# Varying a minibinder against a tick protein

The target was a reverse transcriptase zinc-binding domain-containing protein from Ixodidae.

Target sequence: MPVRPSVKSFFFQLHTNTLPVKTWLEERGISVPWSVNCSLCNKPETVEHAFIECWDAVFHWDILQRTLRKDLPITPYGIRFLPTLNEDTVPYDMFMLLSLHCLWKSRMDVRHMELNPRPVREYFIESLCYMKALYSLQEDEPPWMNVLNELVNLKRF

Starting minibinder: MKLSKEEKKEIIEEAYDELKDEMAEKQVEKGYYEDKEEFLEDRFSFEIIREFLVKRSESGDKKYFFNQTKKFLKYQFIN

Structure prediction before any mutation:
Amino acid sequence: MPVRPSVKSFFFQLHTNTLPVKTWLEERGISVPWSVNCSLCNKPETVEHAFIECWDAVFHWDILQRTLRKDLPITPYGIRFLPTLNEDTVPYDMFMLLSLHCLWKSRMDVRHMELNPRPVREYFIESLCYMKALYSLQEDEPPWMNVLNELVNLKRF
Amino acid sequence: MKLSKEEKKEIIEEAYDELKDEMAEKQVEKGYYEDKEEFLEDRFSFEIIREFLVKRSESGDKKYFFNQTKKFLKYQFIN
């Protein structure tokens, strides 16, 4: 899967249940100021909350699935193992992985109290633009390039 | 005590009306829309967002739902 090393490192932590969500940090005795609750929803910040249940996650997955016209396995198992059939040569597992990483990056902006925390959509579009630029340098376009073009234009979702 | 769908729609409209000019300004600044009027006239995108927000199950506290709706809109369109 042609993704950046930071995405691979992120997924290793997610896959092995070592991603440092607030409840994970608390279980290891690492300081979590005031609460293990998600700053966006004020519910315990578990992996399931961060990537499946939180308002930003549910909204992102809804938009992605509508655009792809594909039901994705947005479940505790699905986000860890990416069990998608890449039908029609579309790399649904790659789009899910990029989405998960962008959800994490946006969440870290909020946790680190950035002045202008960037929404998941902004990170996702940047990741897709990077992918589009990479594939534009290749002699043969992948057959799913039209899907990538549709996703990059999510400004109106 | 739960909010009805109609009560949620009213709260969402009020939150949207409060924030819409700032949302439009930021979306144009970021290059997602050409001008504020284009953003404000995009009823299809707003209907998707409203449908999403109506589905959010919360307590029956109107003030809480209003504040969470504003927090979501700020996060999506102003940050």

None of these binders was made or assayed, so every structure and binding effect here is a prediction.

## Beside the target's C-terminus

The first step paired the binder mutations D42N and F44E, and the design ranked far better. Loop position 42 only grazed the target's R156 before and after, while position 44 in helix 3 had no steady partner in either form. Nearby, the binder's S45 and I48 gained packing against target F157 and F59, respectively. The benefit may have been indirect, and neither mutation could be credited alone. Both were carried forward.

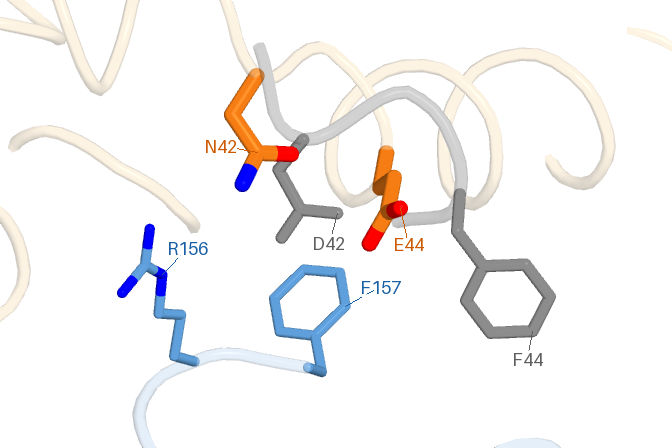
D42N and F44E near target R156 and F157, with old side chains in gray, new ones in orange and target residues in blue. Only one of the repeated predictions is pictured each time, with dashes for its possible hydrogen bonds; the description keeps to bonds found in a majority of the models.

## Helices 3 and 4 across the target's surface

F52G with K71M made a far poorer predicted binder than the running best. The binder's F52 had covered a hydrophobic patch formed by the target's W55, V58 and F59, which glycine had no side chain to reach. In helix 4, methionine lost the lysine's hydrogen bond to the target's S39 backbone and its packing against L40. Either loss could have mattered.

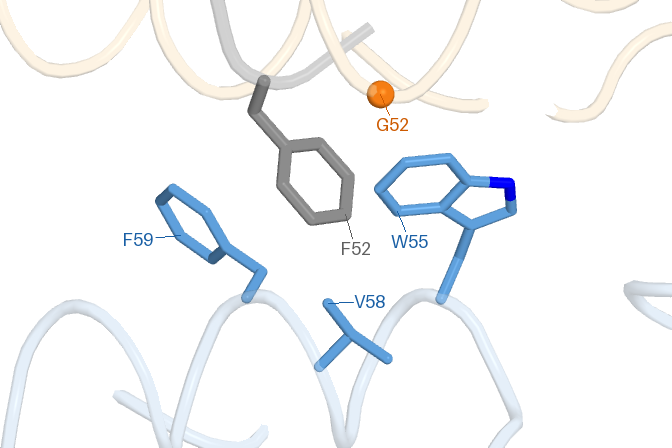
F52G beside target W55, V58 and F59.

F52L, tried alone, ranked worse and was dropped. Leucine still met the target's V58 and F59 but not W55, and the binder's I48 and I49 came away from target F157. Being hydrophobic was apparently not enough at this position.

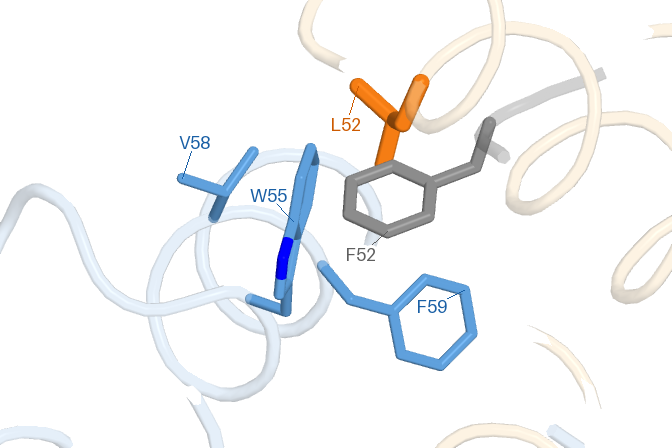
F52L with target W55, V58 and F59.

The next step, Y75Q in helix 4, gave a better predicted binder and became the running best. Tyrosine had rested against the target's D56 and P119 and hydrogen-bonded to the V120 backbone. Glutamine instead lay along P117 and R118, bonding to the backbone of R118. A slim, flexible amide may have fitted this target loop better than a rigid ring.

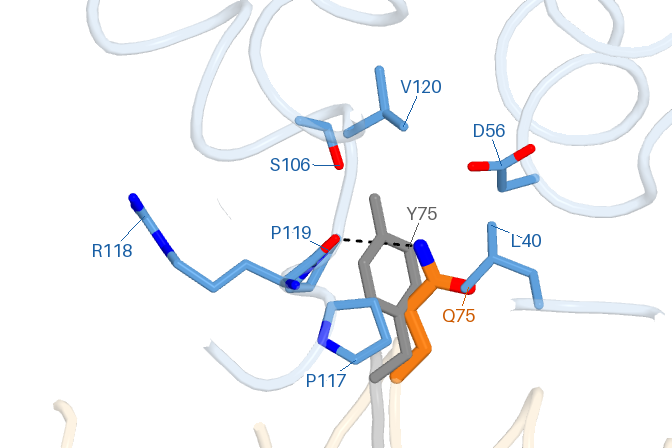
Y75Q among target D56, P117, R118, P119 and V120.

F72L, a turn earlier in that helix, was expected to hurt badly and was not kept. Phenylalanine had touched both W55 and F59 of the target, whereas leucine reached only W55. The broad ring probably filled this space more completely.

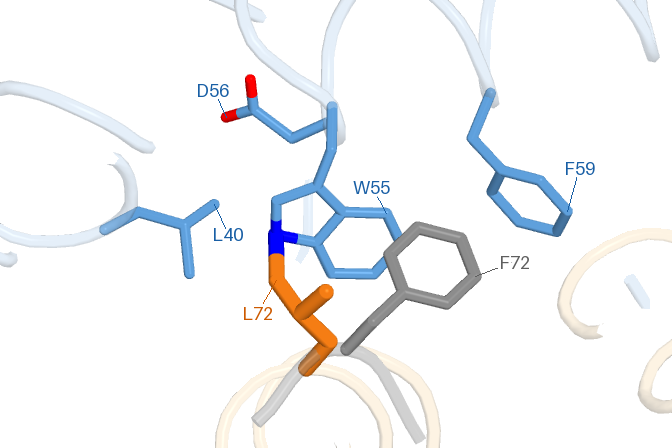
F72L near target L40, W55, D56 and F59.

With F52I, the design ranked better, making a new running best. Isoleucine met the same target residues as phenylalanine: W55, V58 and F59. Along helix 3, the binder's E44 gained contact with target F157 and I48 with F59, although other contacts were lost. The compact side chain may have let the helix settle more favorably.

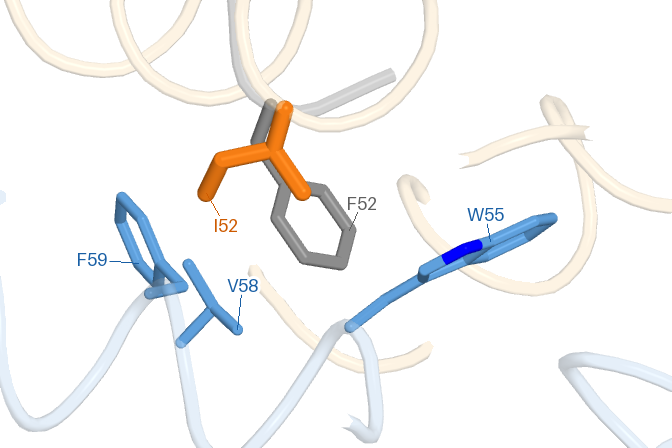
F52I at target W55, V58 and F59, with the old binder laid onto the new pose.

E44K and L53K together were predicted to be very harmful, and both were discarded. Position 44 still lay against the target's F157, and position 53 against W55, so those contacts did not explain the drop. Placing positive charges beside these hydrophobic groups may have been costly, but the two effects could not be separated.

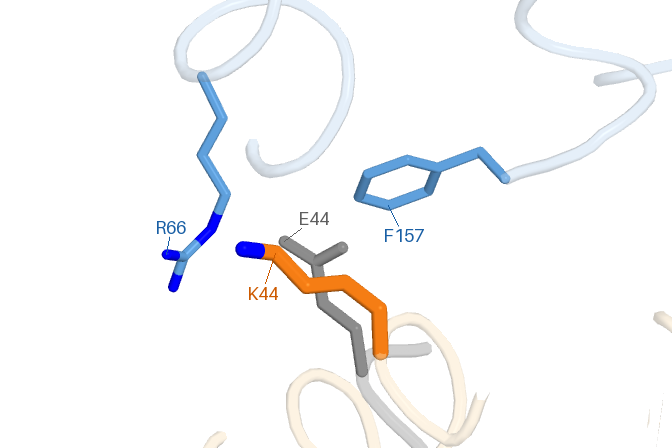
E44K near target R66 and F157.

I52W ranked far worse than the running best. Tryptophan kept the target's W55, V58 and F59 as partners and added D62, but the binder's E44 lost target F157 and I48 lost F59. Those contacts had arrived with isoleucine, suggesting that the bulky ring disturbed the seating of helix 3.

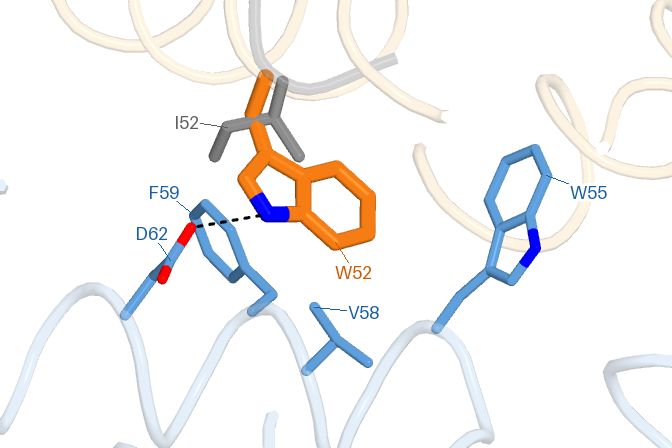
I52W at target W55, V58, F59 and D62, with the old binder laid onto the new pose.

## Around the target's L40 and W55

K71L was predicted to be harmless but no help, so lysine stayed. Leucine gave up the hydrogen bond to the target's S39 and only brushed L40. Those contacts seemed dispensable, which pointed to F52G as the likelier problem in the earlier pair with K71M.

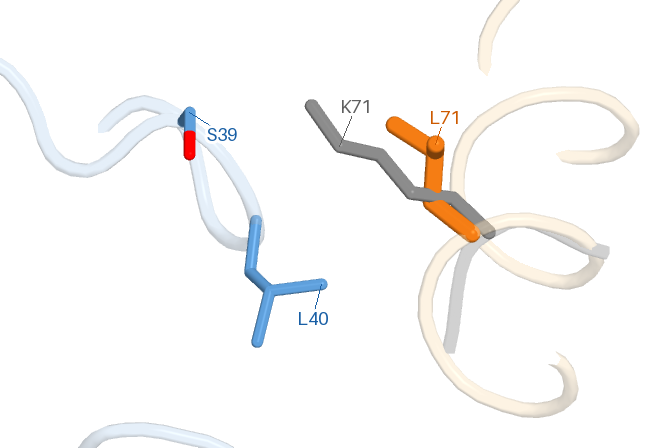
K71L beside target S39 and L40.

L53W produced a much poorer predicted binder and was set aside. Both side chains leaned on the target's W55, but with tryptophan the binder's I48 lost target F59 and D62, and E44 lost F157. Extra bulk here may have shifted the rest of the helix.

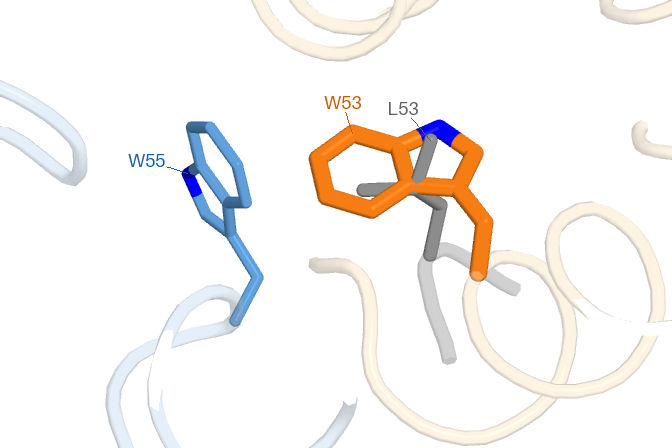
L53W next to target W55.

After I52V, the design ranked about the same, and isoleucine was retained. Valine touched only the target's V58, giving up W55 and F59, so losing W55 was unlikely to be the whole explanation for leucine's result. Isoleucine and valine both branch close to the backbone, and that shape may have mattered more than reach.

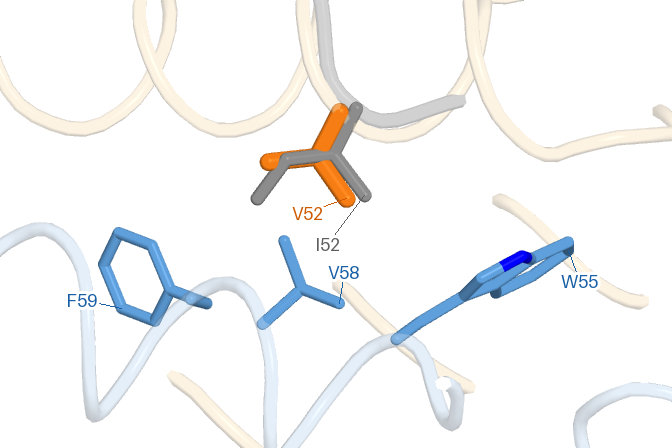
I52V with target W55, V58 and F59.

Combining E58R and Q68V was predicted to be neutral, leaving the running best unchanged. At loop position 58, a salt bridge to the target's K43 became a close approach of like charges. In helix 4, valine lost glutamine's hydrogen bonds to the backbone of target S39 and L40, but nestled against L40 and W55. Either the polar contacts contributed little or new packing offset their loss.

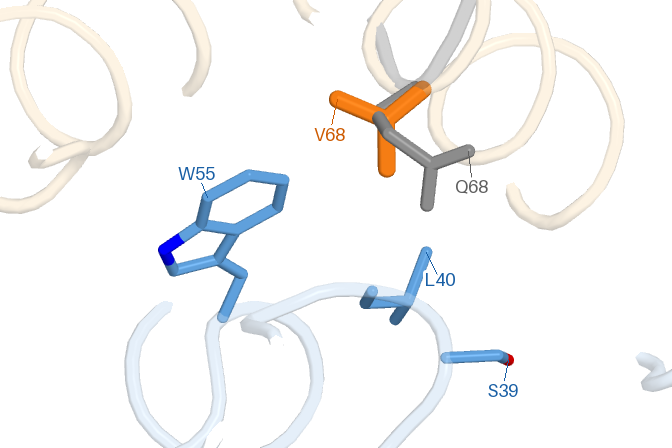
Q68V near target S39, L40 and W55.

## The target's F59 and the interface rim

I48G in helix 3 ranked far worse and was rejected. Isoleucine had sat among the target's F59, D62, R66 and F157, bridging a target helix and the C-terminus. Glycine held none of these contacts. The lost packing probably hurt, and glycine's flexibility may also have weakened the binder's helix.

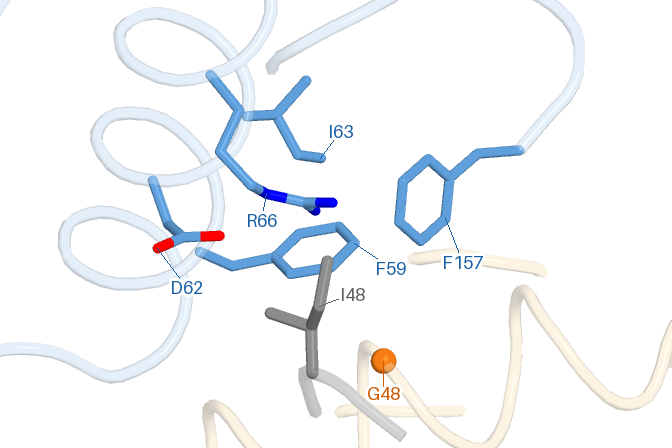
I48G among target F59, D62, I63, R66 and F157.

K30G in helix 1 was expected to make little difference and was not adopted. It removed a salt bridge to the target's E122 and put nothing in its place. Exposed charge pairs compete with water, which may explain why this one counted for so little.

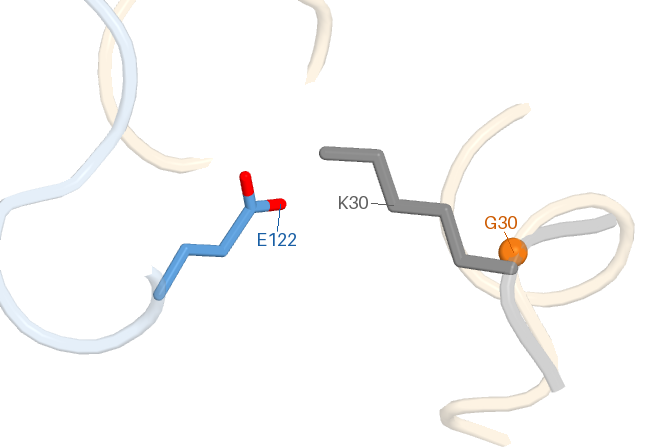
K30G beside target E122.

I48F with F72V was a far poorer predicted binder than the running best. At position 48, phenylalanine kept the target's F59, D62 and R66 but traded F157 for I63. At position 72, valine touched target W55 and F59, where the ring had by then been contacting L40, W55 and D56. The F72L result made loss of that ring a plausible cause, though I48F was never tried alone.

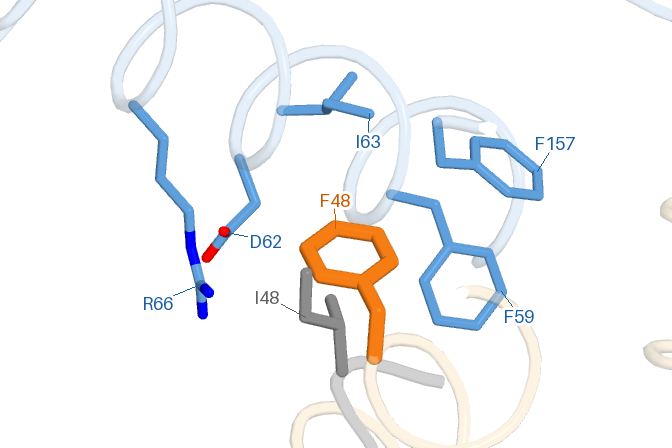
I48F among target F59, D62, I63, R66 and F157.

Together, L53G and N79I ranked worse, and neither was kept. Glycine made only glancing contact with the target's W55. At the binder's C-terminus, isoleucine lay against target P117 and P119, giving up asparagine's contact with N116 and its hydrogen bond to the P117 backbone. Either mutation could have been responsible.

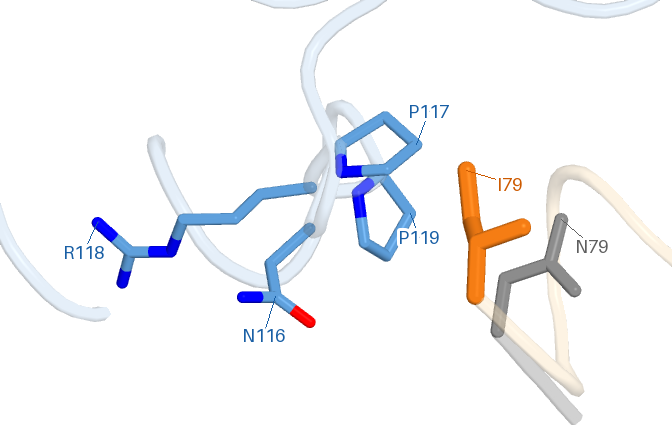
N79I along target N116, P117, R118 and P119.

## What this target wants from a binder

The best design overall carried D42N, F44E, F52I and Y75Q, and it ranked far better than the start.

Its sequence: MKLSKEEKKEIIEEAYDELKDEMAEKQVEKGYYEDKEEFLENRESFEIIREILVKRSESGDKKYFFNQTKKFLKQQFIN

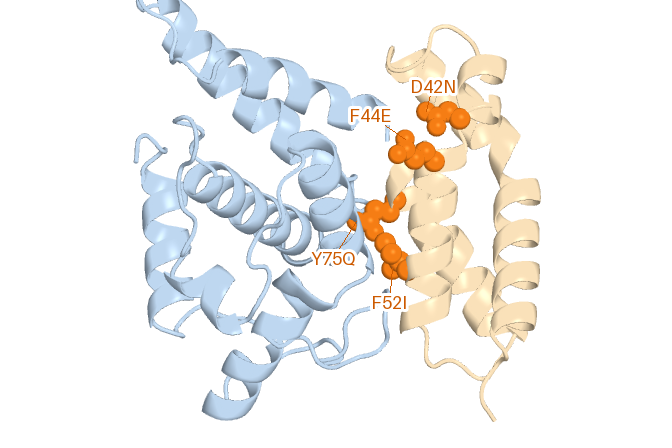
The whole final complex, with the target in pale blue, the binder in pale orange and side chains that differ from the start as orange spheres.

The predictions favored a closely fitted hydrophobic face over the target's W55, V58, F59 and F157. On the binder, that meant isoleucine at 48, isoleucine or valine at 52, leucine at 53 and phenylalanine at 72. Beside the target's P117 and R118, they preferred glutamine to tyrosine at binder position 75. The binder's N42 and E44 were favored as a pair, with their separate roles unknown.

The binder's polar contacts at 30 and 71 appeared negotiable, as did those at 58 and 68 when changed together. The predictions argued against glycine at 48, leucine at 52 or 72, and tryptophan at 52 or 53. Glycine at 52 or 53, lysine at 44 or 53, phenylalanine at 48 and valine at 72 were also suspect, though each was tried only alongside another mutation.